A methionine in a loop of the large ribosomal subunit protein uL18, from Candidatus Berkelbacteria, marks the site addressed here by a 120-residue nanobody. All structures and binding effects are predictions from the evaluation of modelled interfaces, and none is measured.

Target sequence: MYQVPNRTTKRLARVRRIRAKLQGTAMRPRLSVHRSLTTLSAQLINDELGQTILAADSRGLTGKPVEKATLLGKKLADLAKTAGVAQIVFDRRGYKYHGQISSLATALRANGLEF

Starting nanobody sequence: QVQLVESGGGLVQAGGSLRLSCAASGSTSGIKLMGWYRQAPGKQREVVATSLLSIITQYADSVKGRFTISRDNDKNTVDLQMNNLKPEDTADYYCRAESGGYGIPIRSYWGQGTQVTVSS

The predicted pose of the binder on its target:
């Protein structure tokens, strides 16, 4: 029997590949970002267990929003290194790669995390 | 290459204990993560416990308080002490090791598994 490929079958294959790339593990956890009007926060998540490894946010940091994002990136990178994490999957959760999000990502890389 | 050999599986009554052991050999200097996974018949393989550099230890919710992972980096072994075993713990148990990071691709290695059967 011959199966005719269709758009639904191809789309499902693409979705599985994208999900696999965003799946966090203990060695390469997923950094999930959340932004509110006043706070930027992020978690390192082991998706195999559905558990957070560590988290931090911008509360108590001083400066403009992008400066706080840079400080948060350093804070997260230092915590991750202490925990033995060298690589992450960066999950911007649909936020544009701009402003606070790009500043966070730049700071994470500058402080030694690979992604 | 890394080779992993599990031992310690068997048949045990509910409420009983087993200790699984896994020894890594070969190019072991780059191993950062060691852990235990399991697969029950007809189910997907799931994580049971992991130890990253002996710094971060995580357990599946279903085994917390009953299972303890321990690691000996000098011998490149990882053990899983399983207490208060339940029939739902019946599965093939697999050792996993991962190496890499800091510019080196992460690589995963699996053992062939050891069977644990918990009778009621």
């Amino acid at each position: 029997m011959y199966q005719v490929p269709n758009r639904t079958t191809k789309r499902l294959a693409r979705v599985r590949r994208i999900r696999a790339k965003l799946q966090g593990t203990a060695m390469r956890p997923r950094l999930s970002v959340h932004r509110s009007l006043t706070t930027l926060s992020a978690q390192l998540i082991n998706d195999e267990l559905g558990q957070t490894i560590l988290a931090a946010d911008s509360r108590g940091l001083t400066g403009k929003p992008v400066e706080k994002a840079t400080l948060l990136g350093k804070k997260l990178a230092d915590l991750a290194k202490t925990a033995g994490v060298a690589q992450i999957v960066f999950d911007r959760r649909g936020y544009k790669y701009h402003g606070q999000i790009s500043s966070l990502a730049t700071a994470l890389r500058a402080n030694g995390l690979e992604f | 290459q890394v080779q992993l050999v599990e031992s310690g599986g068997g048949l045990v009554q509910a409420g009983g204990s087993l200790r699984l052991s896994c020894a890594a050999s070969g190019s072991t200097s780059g191993i950062k993560l060691m852990g235990w996974y399991r697969q029950a018949p007809g189910k997907q393989r799931e994580v049971v416990a992991t130890s990253l550099l002996s710094i971060i230890t995580q357990y599946a919710d279903s085994v917390k308080g009953r299972f303890t992972i321990s690691r000996d980096n000098d011998k490149n072994t990882v053990d899983l002490q399983m207490n208060n075993l339940k029939p739902e713990d019946t599965a093939d148990y697999y050792c996993r090791a991962e190496s890499g990071g800091y510019g080196i691709p992460i690589r995963s290695y699996w053992g062939q598994g050891t069977q644990v059967t918990v009778s009621s």

Residues are numbered sequentially along each chain, not by an antibody scheme. Each candidate is made from, and compared with, the reference: the best design up to that point.

## Candidate 1: L52V

Once L52V is made, the predicted interaction with the target is severely undermined. Binder L52, in CDR2, lightly brushes target A26, M27, A83, G84 and V85, whereas the valine variant has no reliable bound pose. The shorter, β-branched side chain may fit this largely nonpolar patch poorly, although such faint contacts hardly explain so large a loss.

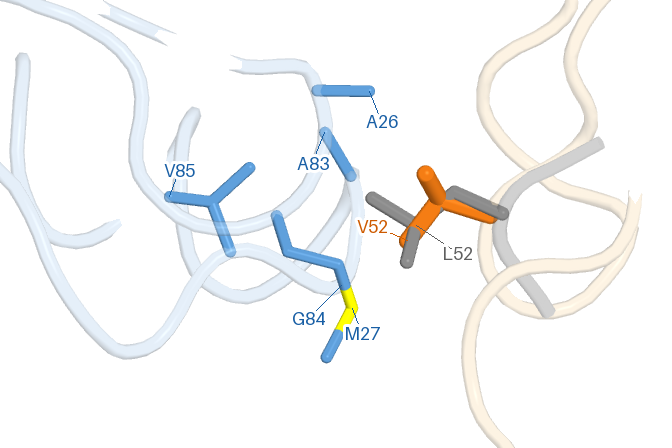
L52V beside target A26, M27, A83, G84 and V85, with the old side chain gray, the new one orange and target residues blue. Throughout, dashed lines are the polar contacts of just the one model drawn; the discussion ignores those that don't recur across predictions.

## Candidate 2: Y102I

The computed binding call for Y102I is a gain. In CDR3, the tyrosine rests against target A86 and makes a backbone hydrogen bond to target E114. Isoleucine keeps only the A86 contact, but neighboring binder G101 gains a backbone hydrogen bond to target Q87. A compact, branched residue may help the loop settle against that strand of sequence. Y102I is carried forward.

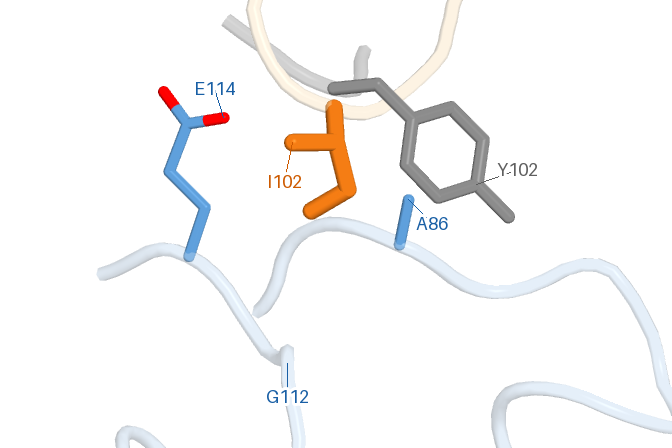
Y102I with target A86, G112 and E114.

## Candidate 3: L53P and E98I

For the L53P/E98I variant, predicted binding deteriorates sharply. In the reference, CDR2 residue L53 lies against target G84 and CDR3 residue E98 against target M27; the variant cannot be placed with confidence. Proline restricts the backbone and isoleucine removes a charge, and either could be responsible.

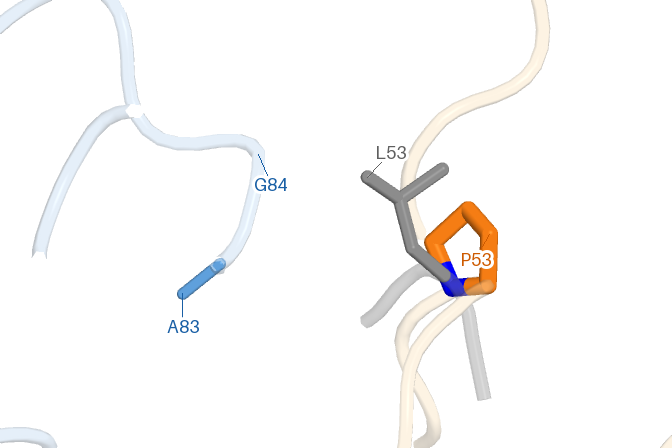
L53P, laid onto the earlier design's pose, with target A83 and G84.

## Candidate 4: L33Y and E98R

In the model, L33Y with E98R appears highly unfavorable to binding. Binder L33, in CDR1, normally contacts target A26 and M27, and binder E98 also meets M27. No credible pose remains. Added bulk around the methionine or the charge reversal could be at fault, but the swaps are not separated.

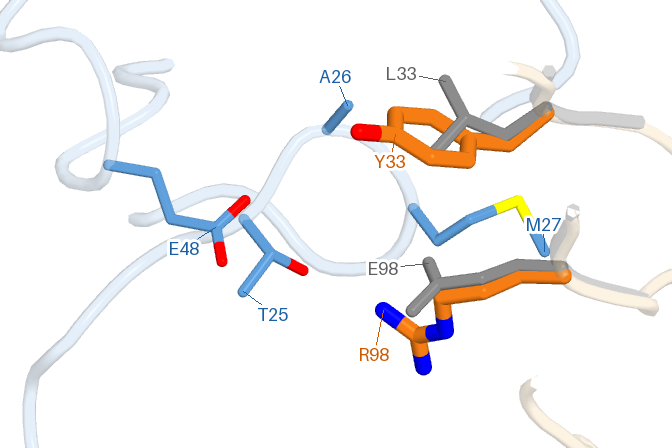
L33Y and E98R, laid onto the earlier design's pose, with target T25, A26, M27 and E48.

## Candidate 5: I55V and S108G

The I55V/S108G variant is predicted to bind more strongly than the reference. CDR2 position 55 touches target helix residue A83 both before and after, while CDR3 position 108 has no persistent contact in either form. The salt bridge from binder R96 to target E48 disappears, so it seems dispensable. The contacts do not explain the gain, and both swaps are carried forward.

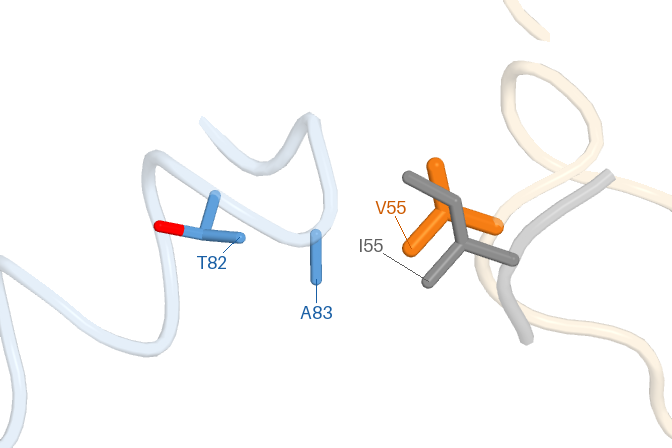
I55V with target T82 and A83.

## Candidate 6: L33G and T50H

Together, L33G and T50H leave the expected affinity about the same. Glycine gives up the leucine's contact with target A26 and only grazes M27. In CDR2, histidine reaches target A26, where threonine had no stable partner. One swap may compensate for the other, and neither is adopted.

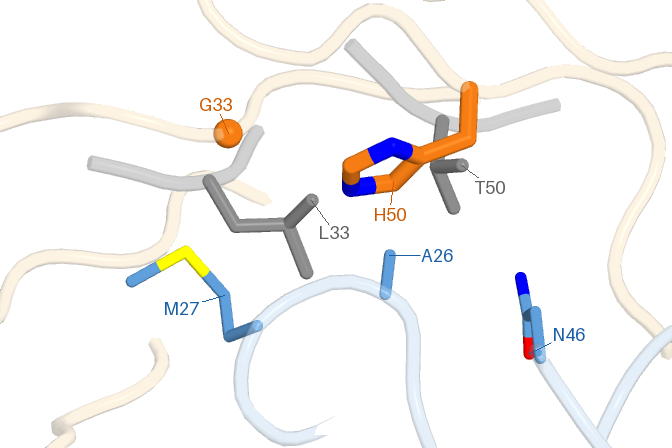
L33G and T50H with target A26, M27 and N46.

## Candidate 7: L52F and V55W

Once L52F and V55W are introduced, the modelled interaction is weakened. Phenylalanine turns the leucine's faint touches into firmer contact with target A26, M27, G84 and V85, and tryptophan stays on target A83. However, binder framework residue D61 loses its hydrogen bond to target Q51. The aromatic rings may displace the nanobody, offsetting their closer packing. The reference stands.

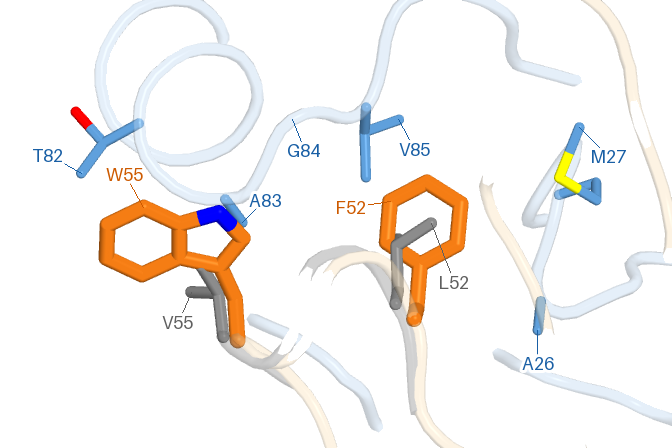
L52F and V55W with target A26, M27, T82, A83, G84 and V85.

## Candidate 8: L52D and Q58L

The prediction for L52D with Q58L is a large loss, and no dependable pose is found. Aspartate brings a charge to the largely nonpolar patch that binder L52 skims. In CDR2, Q58 contacts target L49 and hydrogen-bonds to target N46, a bond that a leucine side chain cannot make. Either change could contribute.

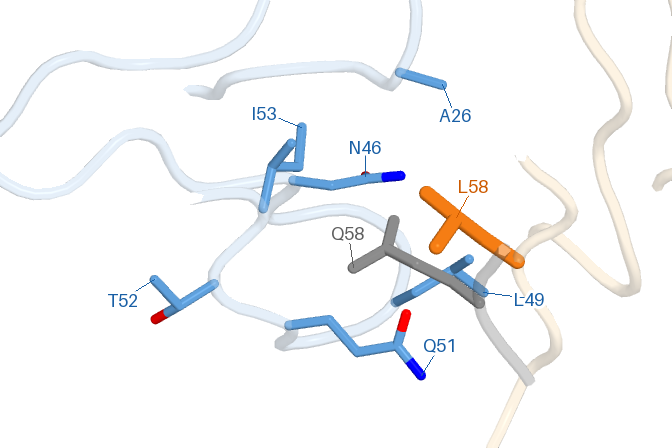
Q58L with target A26, N46, L49, Q51, T52 and I53.

## Candidate 9: S54A

For the S54A variant, predicted binding persists essentially unchanged. Neither residue at this CDR2 position engages the target consistently, which suggests that the hydroxyl matters little. Adjacent binder V55 loses its contact with target A83 at no evident cost. Serine is retained.

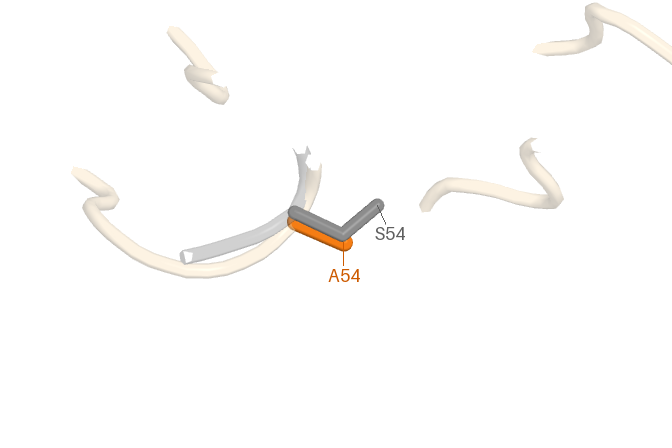
S54A, with no target residue close enough to be drawn.

## Candidate 10: L33A and I56L

Placed in the reference, L33A and I56L are computed to be very unfavorable to binding. Alanine keeps target M27 but loses A26, and CDR2 leucine 56 keeps target I53 but loses A83. Binder L52 gains contact with target M27, while CDR3 residue I104 loses its backbone hydrogen bond to target Q87. The disturbance thus extends beyond the swapped positions and cannot be assigned to either one.

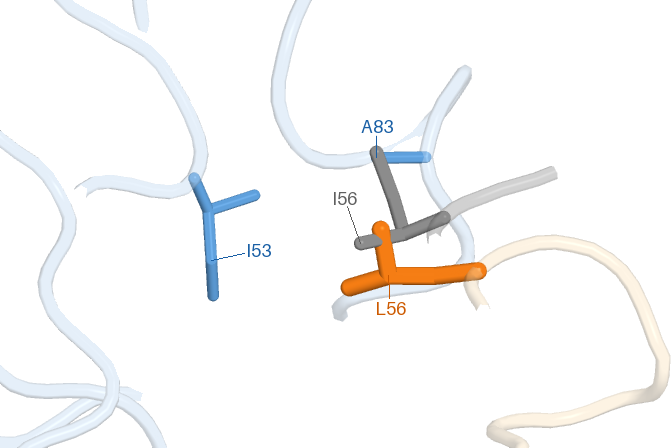
I56L with target I53 and A83.

## Candidate 11: I102L

Predicted binding of the I102L variant is far weaker than that of the reference. Leucine contacts target A86 just as isoleucine does. Yet binder G101 and I104 lose their backbone hydrogen bonds to target Q87, and binder I106 leaves target R28. Because the two side chains are isomers, shape is the likely cause: branching next to the backbone may hold CDR3 in a suitable conformation.

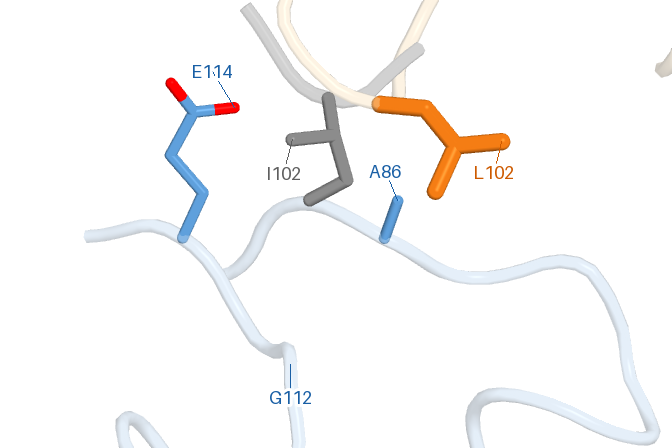
I102L with target A86, G112 and E114.

## Candidate 12: I56P and T57E

The paired CDR2 swaps I56P and T57E increase the predicted affinity. Proline gives up the isoleucine's contacts with target I53 and A83, and position 57 has no lasting contact before or after. Instead, binder L52 settles onto target A26 and I53, and binder L53 trades its contact with target G84 for a backbone-to-backbone hydrogen bond with A83. The hydrogen bonds from binder Q58 to target N46 and from binder D61 to target Q51 are lost.

The pair appears to reseat CDR2, possibly through proline's backbone constraint, although neither swap is tested alone. Both are carried forward.

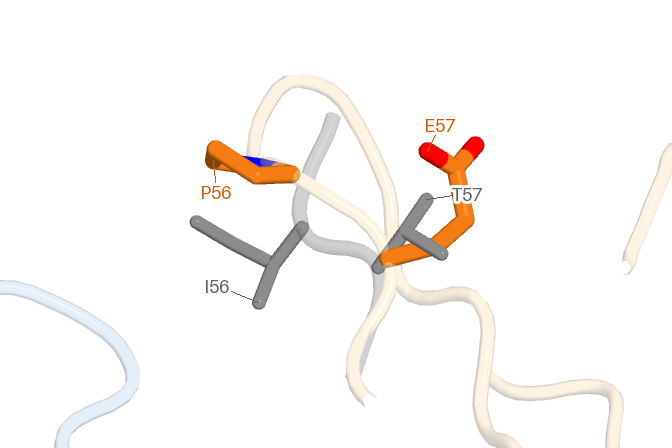
I56P and T57E, with the old binder laid onto the new pose and no target residue close enough to be drawn.

## Candidate 13: I102Y

Once I102Y restores the original residue, the computed interaction is weakened. In the current reference, isoleucine lies against target K81. Tyrosine contacts target K81, V85, A86 and G112 and hydrogen-bonds to the V85 backbone. However, backbone hydrogen bonds from binder G101 and I104 to target Q87, and from binder G103 to target E114, all vanish. The loop's backbone bonding seems to outweigh the ring's broader reach, and isoleucine stays.

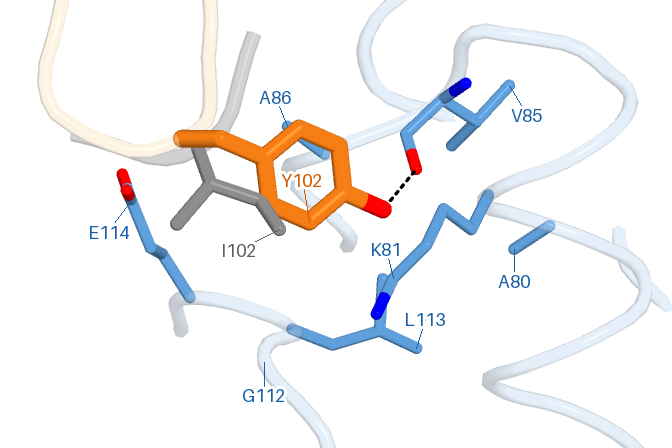
I102Y with target A80, K81, V85, A86, G112, L113 and E114.

## Candidate 14: L52M and G100L

The modelled verdict on L52M with G100L is a large loss. Binder L52 now sits against target A26 and I53, and CDR3 residue G100 just grazes target M27. The variant yields no trustworthy pose. Methionine may fit less well, or replacing glycine may crowd the loop.

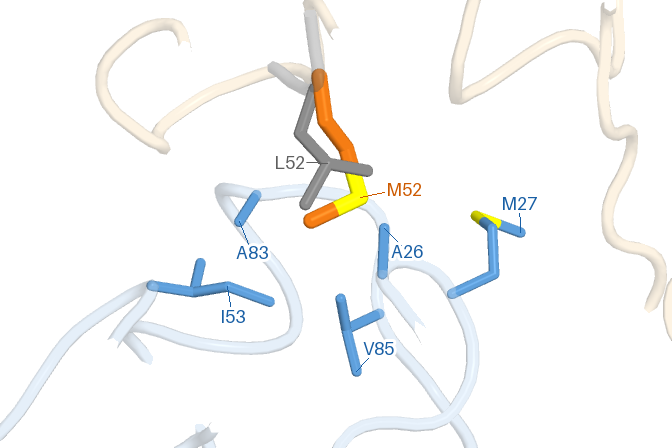
L52M, laid onto the earlier design's pose, with target A26, M27, I53, A83 and V85.

## Candidate 15: L53E

For the L53E variant, binding is expected to deteriorate greatly. The leucine rests on target A83 and shares a backbone hydrogen bond with it. Glutamate loses that bond and only skims target T82 and A83, while binder L52 parts from target I53. A negative charge probably sits poorly at this helix's C-terminal end, where backbone carbonyls are exposed.

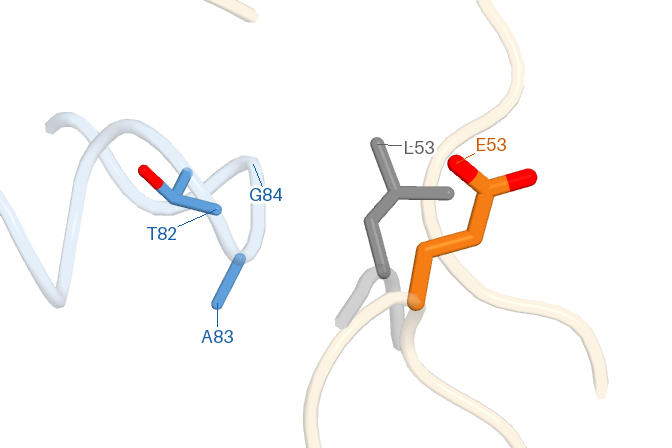
L53E with target T82, A83 and G84.

## Candidate 16: G30R and S54A

G30R with S54A appears inconsequential for predicted binding. CDR1 position 30 makes no regular target contact as glycine or arginine. Binder position 54 now touches target T82, which alanine does as well as serine, and binder I102 gains contact with target A86. The reference is kept.

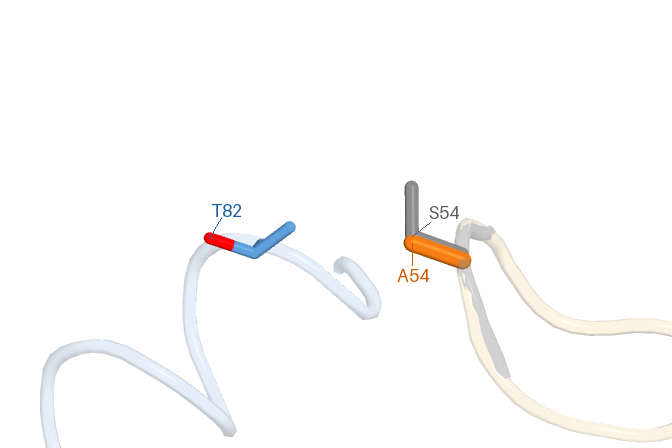
S54A with target T82.

## Candidate 17: V55F and I106D

The V55F/I106D variant is predicted to bind far more weakly than the reference and has no convincing pose. Binder V55 nestles against target I53 and A83, where phenylalanine may be too large. In CDR3, I106 spans target M27, R28 and Q87, and aspartate removes that hydrophobic surface. Their separate effects are unknown.

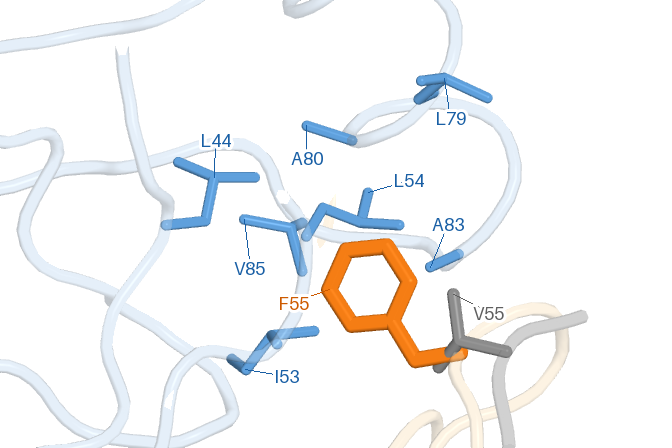
V55F with target L44, I53, L54, L79, A80, A83 and V85.

## Final design

Candidate 12 is the best overall, combining I55V, I56P, T57E, Y102I and S108G. Its interface is modelled with confidence, and its predicted binding is far better than that of the starting nanobody.

Final sequence: QVQLVESGGGLVQAGGSLRLSCAASGSTSGIKLMGWYRQAPGKQREVVATSLLSVPEQYADSVKGRFTISRDNDKNTVDLQMNNLKPEDTADYYCRAESGGIGIPIRGYWGQGTQVTVSS

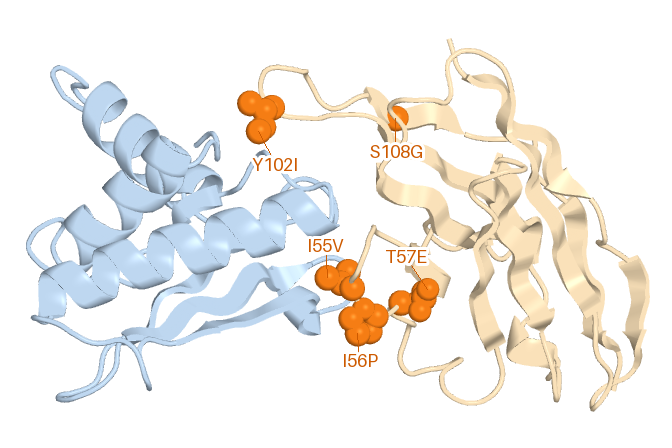
The final complex, with the target pale blue, the binder pale orange and side chains that differ from the start as orange spheres.

## What the target favors

The predictions favor covering target M27 with binder K32, L33, E98 and I106. In CDR2, they favor moderately sized aliphatic residues: L52 against target A26 and I53, L53 backbone-bonded to target A83, and V55 against target I53 and A83. The P56/E57 pair appears to support this arrangement indirectly. Binder Y37 and V47 meet target E48 and L49, while binder Q58 and Y59 hydrogen-bond to target T52 and Q51.

In CDR3, isoleucine at 102 is preferred to leucine or tyrosine, apparently because it preserves backbone hydrogen bonding, especially to target Q87. Binder position 54 accepts serine or alanine.

The clearest swaps to avoid are L52V, L53E, I102L and I102Y, each unfavorable alone. Aromatic residues at 52 and 55, aspartate at 52 or 106, and replacements of E98 are also suspect, but are seen only in paired swaps. Overall, the predictions favor close aliphatic fit and intact backbone hydrogen bonds over additional side-chain contact.